Researcher: The target is a DUF2267 domain-containing protein from Kitasatospora: MGVNTVDYPAFLASVRTAGGYEDNQGADQAVRTVLGVLGERLGAGSAENLAAQLPEPAAEYAVPEDDQQAAGWGIEEFLTRLADLGDTTVDEAAIDASAVLGTVAESIDGGELNAVLSRLPTGYADYFGHPELA

The starting nanobody, numbered sequentially along its chain, is: QVQLVESGGGLVQAGGSLRLSCAASGRTRGVNNMGWFRQAPGKERDIVAAITAAFGRTYYADSVKGRFTISRDNAKNTVYLQMNSLKPEDTAVYYCNAGPLILNPNSPLDSWGQGTQVTVSS

Here is the predicted structure of the unmutated complex.
């Protein structure tokens, strides 16, 4: 088994910095919420490919519980679902999405990032910190 | 609520340099991406440069690459824009921006400074 070169404490520290979270618990909850909703958006196959490049427990958060088909959400519905699941506002959800997805983009190879973004409609790439790839 | 305070604008001759500063204060969430936009009369507000907190990754508009440098001091929540080799077409009001996105100048999620005039005379 290969070891991911980005361990979870480093991943979480980056998320915490990017999102301005007060503690690791808040940052971890944001990671879980964002990756869970992203995994449902991507569907099981694509989510598993992404998860293979993430450290545990982030990898586990990203994989849907079943062989779920990809959803069709645009960025606005994605953020609404984050806000609902996290019991927060859409503004807070946007900060969470930017912090987590931006860290994902720096943690995976460029080929996987391109593959993920190719399955997503306009609006997601900026949340990954790569508006040029839209 | 994040408050952004800009400084460093002014009048300069073509070929000259200016350094803009923007300090963020207040609530610390919402400053993940900080950057500079500019708006010339009759034009849309366009991104100039942006920088992220976590990895310091930078973005530059093509028109300023190689001439402008953005940097960030996370301890002070301050971003800087070093503008070298200024041209008359760089004349604009420059706005500091903080928010979750790099390219979203009209989003209600973003915080904006009041703007600072940069005028480059030929």
């Amino acid at each position: 088994m290969g070891v991911n070169t980005v361990d979870y404490p480093a991943f979480l520290a980056s998320v915490r910095t990017a999102g301005g979270y007060e503690d690791n618990q808040g940052a971890d909850q944001a990671v879980r919420t964002v990756l869970g909703v992203l995994g449902e958006r991507l569907g099981a196959g694509s989510a598993e490919n992404l998860a293979a490049q993430l450290p545990e427990p982030a990898a586990e958060y990203a994989v849907p519980e079943d062989d779920q088909q990809a959803a069709g959400w645009g960025i606005e519905e994605f953020l609404t679902r984050l806000a609902d699941l996290g019991d927060t506002t859409v503004d807070e959800a946007a900060i969470d999405a930017s912090a987590v997805l931006g860290t994902v983009a720096e943690s995976i190879d460029g080929g996987e990032l391109n593959a993920v973004l190719s399955r997503l409609p306009t609006g997601y790439a900026d949340y990954f910190g790569h508006p040029e790839l839209a | 609520q994040v408050q952004l305070v800009e400084s460093g604008g002014g009048l300069v001759q073509a070929g000259g340099s200016l350094r803009l500063s923007c300090a963020a204060s207040g609530r610390t969430r919402g400053v993940n991406n900080m950057g500079w936009f500019r708006q010339a009369p009759g034009k849309e507000r366009d991104i100039v440069a942006a920088i992220t907190a976590a990895f310091g990754r930078t973005y530059y508009a093509d028109s300023v690459k190689g001439r402008f440098t953005i940097s960030r001091d996370n301890a002070k929540n301050t971003v800087y824009l070093q503008m070298n080799s200024l041209k008359p077409e760089d004349t604009a009001v420059y706005y500091c921006n903080a928010g979750p996105l790099i390219l979203n100048p009209n989003s209600p999620l973003d915080s904006w400074g009041q703007g600072t005039q940069v005028t480059v005379s030929s």

Where do they meet?

Modeller: On several target helices and neighbouring loops. The binder's CDR1 reaches target Glu92 and Ile95, CDR2 lies near Ser14 and Glu106, and CDR3 runs along Asp126 to Pro131. All structures and binding outcomes here are computed predictions, not measurements.

Researcher: In the first trial, does Arg29→Phe + Leu101→Val make the binder less effective?

Modeller: Yes, far less, by prediction. In CDR1, Arg29 forms salt bridges with target Glu92 and Asp96, which phenylalanine cannot do. In CDR3, valine shortens a side chain resting on target Asp126 and Tyr127. The variant has no reliable pose, so either could be responsible.

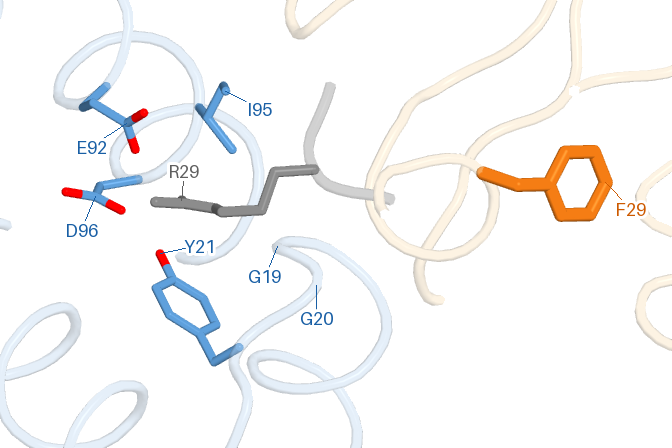
Arg29→Phe laid onto the earlier pose near target Glu92, Ile95 and Asp96, with the old side chain gray, the new one orange and target residues blue. These views use one predicted model apiece and draw its polar contacts as dashes; the discussion ignores those that don't recur across predictions.

Researcher: Does Phe55→Lys + Ile102→Met strengthen, weaken or preserve binding?

Modeller: Weakens it greatly, by this estimate. Phe55 in CDR2 covers target Ser14, Thr103 and Glu106, while Ile102 in CDR3 touches Gly129 and Pro131. More flexible side chains may fit poorly, but the placement is too uncertain to tell.

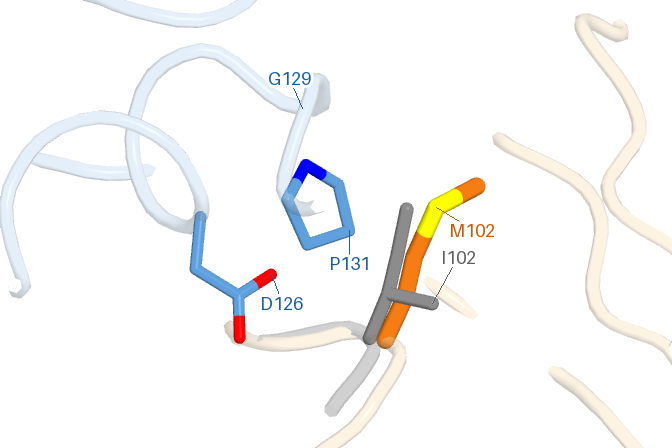
Ile102→Met beside target Asp126, Gly129 and Pro131.

Researcher: Is Ala54→Val + Pro100→Leu worse than the best design so far?

Modeller: No, it is predicted to be better, and both are kept. In CDR2, Ala54 touches only target Ser14; valine adds Thr17 and Ala18. In CDR3, leucine trades proline's backbone hydrogen bond to target Ser98 for packing against Ala94, Ile95 and Ser98. Binder Asn104 also gains hydrogen bonds to target Asp126. Fuller nonpolar coverage probably helps, though the credit can't be divided.

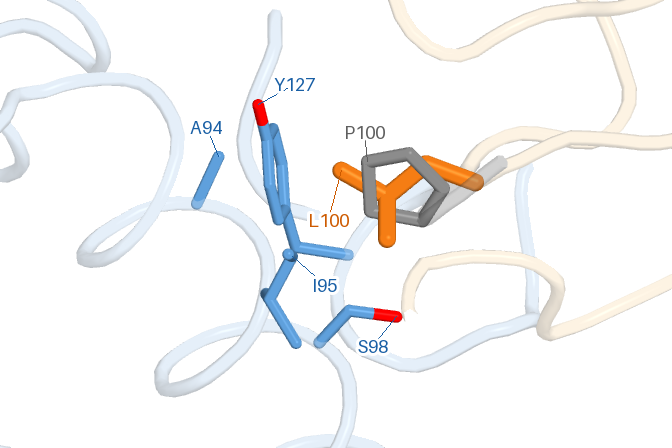
Pro100→Leu beside target Ala94, Ile95 and Ser98.

Researcher: What would you expect from Leu103→Ile + Leu109→Phe?

Modeller: Stronger binding, probably, so both CDR3 replacements carry forward. Ile103 retains the backbone hydrogen bond to target Asp126 and the contact with Pro131. Leu109 now touches only target Ile95, whereas the broader ring spans Asp91 too. That is a plausible cause, although binder Tyr59 also gains contact with target Pro131.

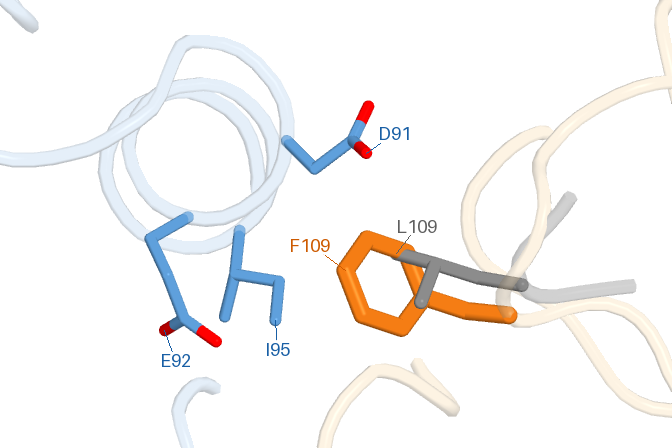
Leu109→Phe beside target Asp91 and Ile95.

Researcher: Does Val31→Leu + Tyr59→Trp make the binder less effective?

Modeller: Yes, much less, in the model. Either residue at CDR1 position 31 only grazes target Ala18. In CDR2, the bulkier tryptophan leaves target Pro131 for Glu132. Binder Asn32 loses its hydrogen bond to target Ser98, and binder Val54 and Phe55 leave Ser14, suggesting a wider disturbance.

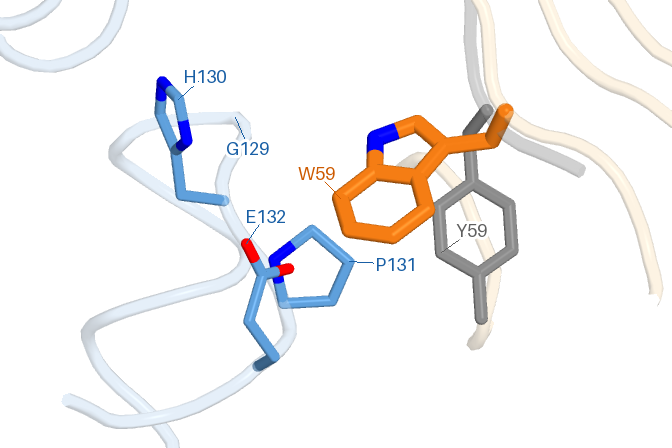
Tyr59→Trp beside target Pro131 and Glu132.

Researcher: What is your estimate for Val31→Leu + Phe109→Tyr?

Modeller: It weakens predicted binding sharply. Leu31 makes no lasting contact, and the more polar tyrosine keeps target Asp91 but loses Ile95. Binder Asn32 again leaves target Ser98, this time for Ala18. Leu31 is a suspect in both trials, but never appears alone.

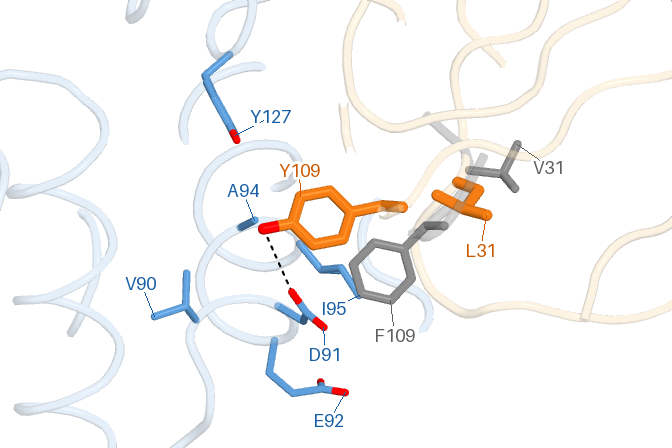
Phe109→Tyr + Val31→Leu, with target Asp91, Ala94 and Ile95.

Researcher: Is Ile103→Leu + Asn104→Glu worse than the best design so far?

Modeller: No, it is computed to be better, and both stay. Restoring leucine leaves the contacts at 103 unchanged. Beside it, Glu104 loses asparagine's backbone hydrogen bond and only brushes target Asp126. The contacts don't explain this gain.

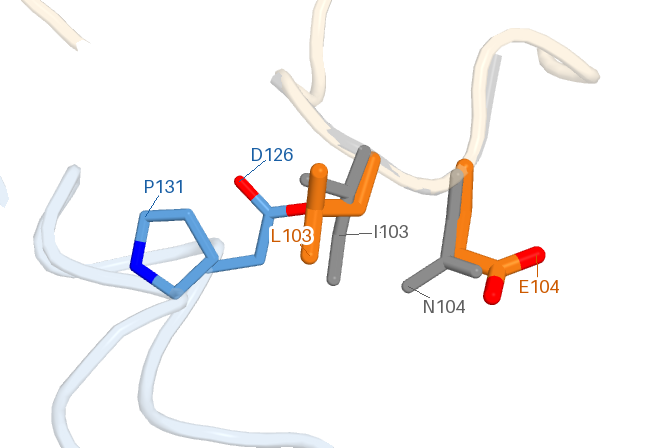
Ile103→Leu + Asn104→Glu beside target Asp126 and Pro131.

Researcher: What would you expect from Arg29→Asn + Ile102→Val?

Modeller: Much weaker binding, likely. Short, neutral asparagine cannot reproduce the salt bridge to target Glu92, and valine offers less surface to Pro131. With no dependable pose, both explanations remain tentative.

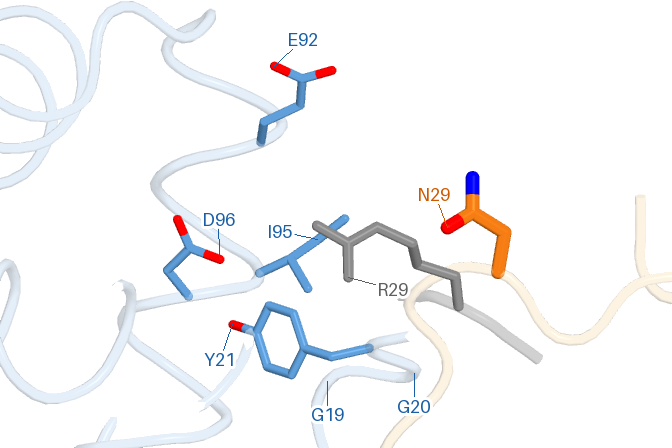
Arg29→Asn near target Gly19, Glu92 and Ile95.

Researcher: Does Val54→Ile + Phe55→Tyr make the binder less effective?

Modeller: Yes, the prediction is weaker. Isoleucine keeps target Thr17 and Ala18 but loses Ser14. Tyrosine hydrogen-bonds to Ser14 and still touches Glu106, but no longer packs against Ser14 or Thr103. The new bond seemingly doesn't repay the lost packing.

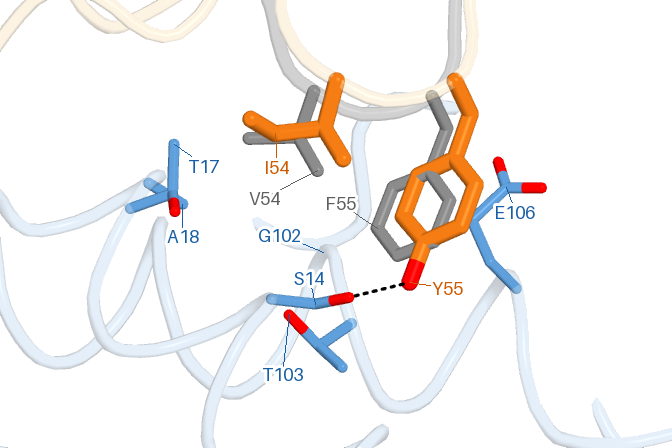
Phe55→Tyr + Val54→Ile beside target Ser14, Thr17, Ala18, Thr103 and Glu106.

Researcher: Does Val54→His + Phe55→Leu strengthen, weaken or preserve binding?

Modeller: Weakens it greatly, by this estimate. Histidine brings a polar ring to the position facing target Thr17 and Ala18, while leucine removes the ring over Thr103. Either might spoil the fit; the model cannot place this variant reliably.

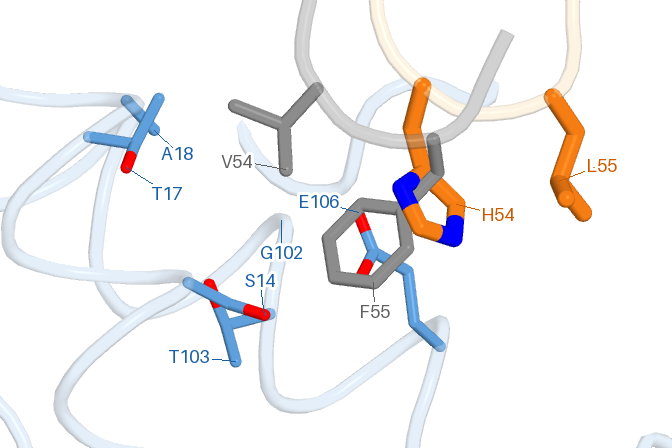
Val54→His + Phe55→Leu near target Ser14, Thr17, Ala18 and Thr103.

Researcher: Is Gly30→Leu + Val54→Gln worse than the best design so far?

Modeller: Yes, it is predicted to be far worse. Gly30 in CDR1 only skims target Ile95, but leucine could crowd or stiffen the loop. Glutamine is longer and more polar than the valine against target Ala18. No trustworthy pose emerges to test either idea.

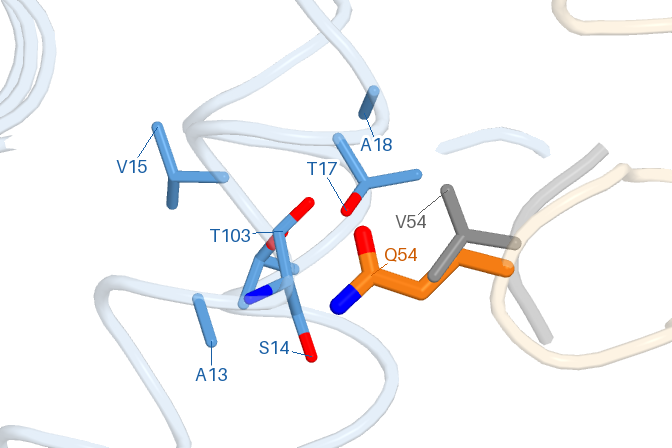
Val54→Gln laid onto the earlier pose near target Ser14, Thr17 and Ala18.

Researcher: What would you expect from Arg57→Lys + Phe109→Ile?

Modeller: Weaker binding, likely. In CDR2, lysine keeps arginine's hydrogen bonds to target Gly129 and His130, but loses packing on His130 and shifts the salt bridge from Glu132 to Glu106. Ile109 keeps target Ile95 but loses Asp91. Binder Arg29 and Asn32 also lose their bonds to target Glu92 and Ser98. Preserving charge and nonpolar character apparently isn't enough.

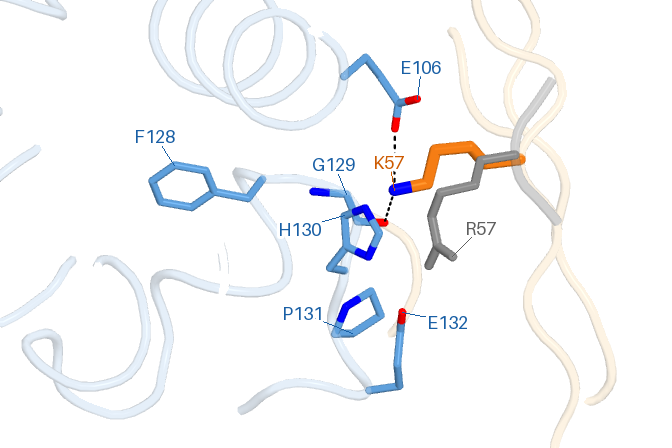
Arg57→Lys beside target Glu106, Gly129, His130 and Glu132.

Researcher: Does Leu100→Val + Leu101→Phe make the binder less effective?

Modeller: Yes, far less, by prediction. Valine may fall short of target Ala94 and Ile95, and phenylalanine may crowd Asp126 and Tyr127. The pose is too uncertain to confirm that.

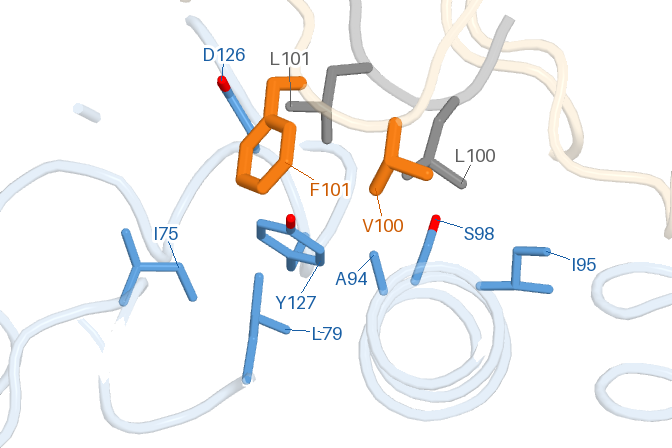
Leu100→Val + Leu101→Phe near target Ala94, Ile95, Asp126 and Tyr127.

Researcher: What is your estimate for Val54→Pro + Leu100→Phe?

Modeller: Predicted binding weakens greatly. Proline loses target Ser14 and constrains the backbone. Phe100 touches the same target residues as leucine, while binder Asn32 switches its hydrogen bond from target Ser98 to Ala18. These modest shifts don't fully explain the drop.

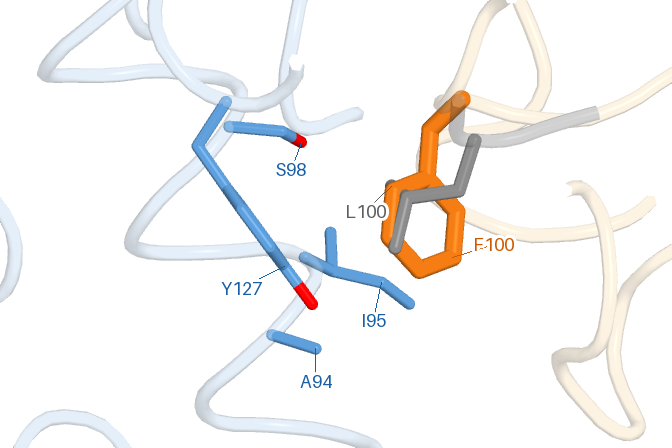
Leu100→Phe beside target Ala94, Ile95 and Ser98.

Researcher: Is Ala53→Leu + Pro105→Thr worse than the best design so far?

Modeller: No, it is predicted to be better, and both are kept. Neither position, in CDR2 and CDR3 respectively, touches the target consistently before or after. However, binder Arg29 regains contact with target Gly20, and binder Glu104 gains a backbone hydrogen bond to Asp126. The effect may come through loop shape.

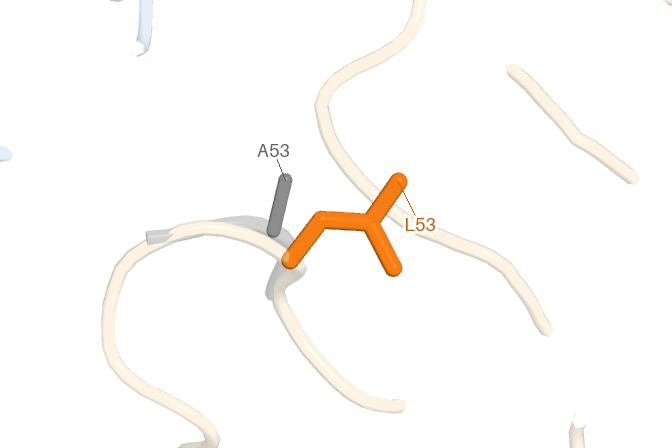
Ala53→Leu, with no target residue close enough to be drawn.

Researcher: Which design is best overall?

Modeller: That one, predicted to bind far better than the start, with a confidently modelled interface. It carries Ala53→Leu + Ala54→Val + Pro100→Leu + Asn104→Glu + Pro105→Thr + Leu109→Phe: QVQLVESGGGLVQAGGSLRLSCAASGRTRGVNNMGWFRQAPGKERDIVAAITLVFGRTYYADSVKGRFTISRDNAKNTVYLQMNSLKPEDTAVYYCNAGLLILETNSPFDSWGQGTQVTVSS

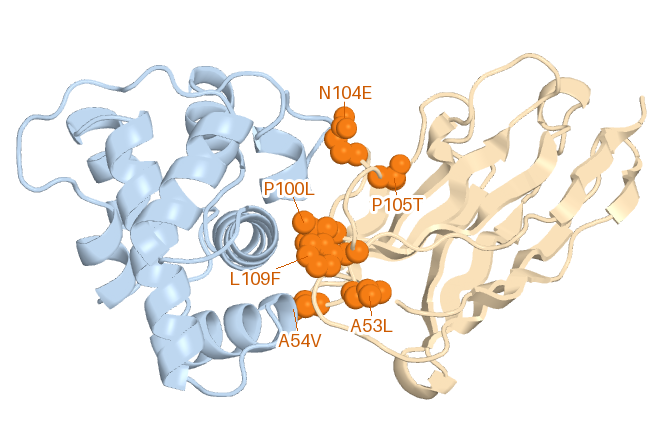
The final complex, with the target pale blue, the binder pale orange and side chains that differ from the start as orange spheres.

Researcher: What does this target want from a binder?

Modeller: The predictions favor nonpolar side chains of matched size: Val54 against target Thr17 and Ala18, Phe55 over Thr103, Leu100 and Phe109 around Ile95, and Leu101 against Tyr127. They favor binder Arg29 and Arg57 facing target glutamates, Asn32 bonding to Ser98, and Tyr59 and Ile102 against Pro131. The backbone of binder residues 102 to 104 should bond to target Asp126.

They disfavor replacing those arginines, enlarging binder positions 30, 31 or 59, going beyond valine at 54, resizing the leucines at 100 and 101, and adding hydroxyls to the two phenylalanines. Every replacement comes paired with another, so these preferences are inferences.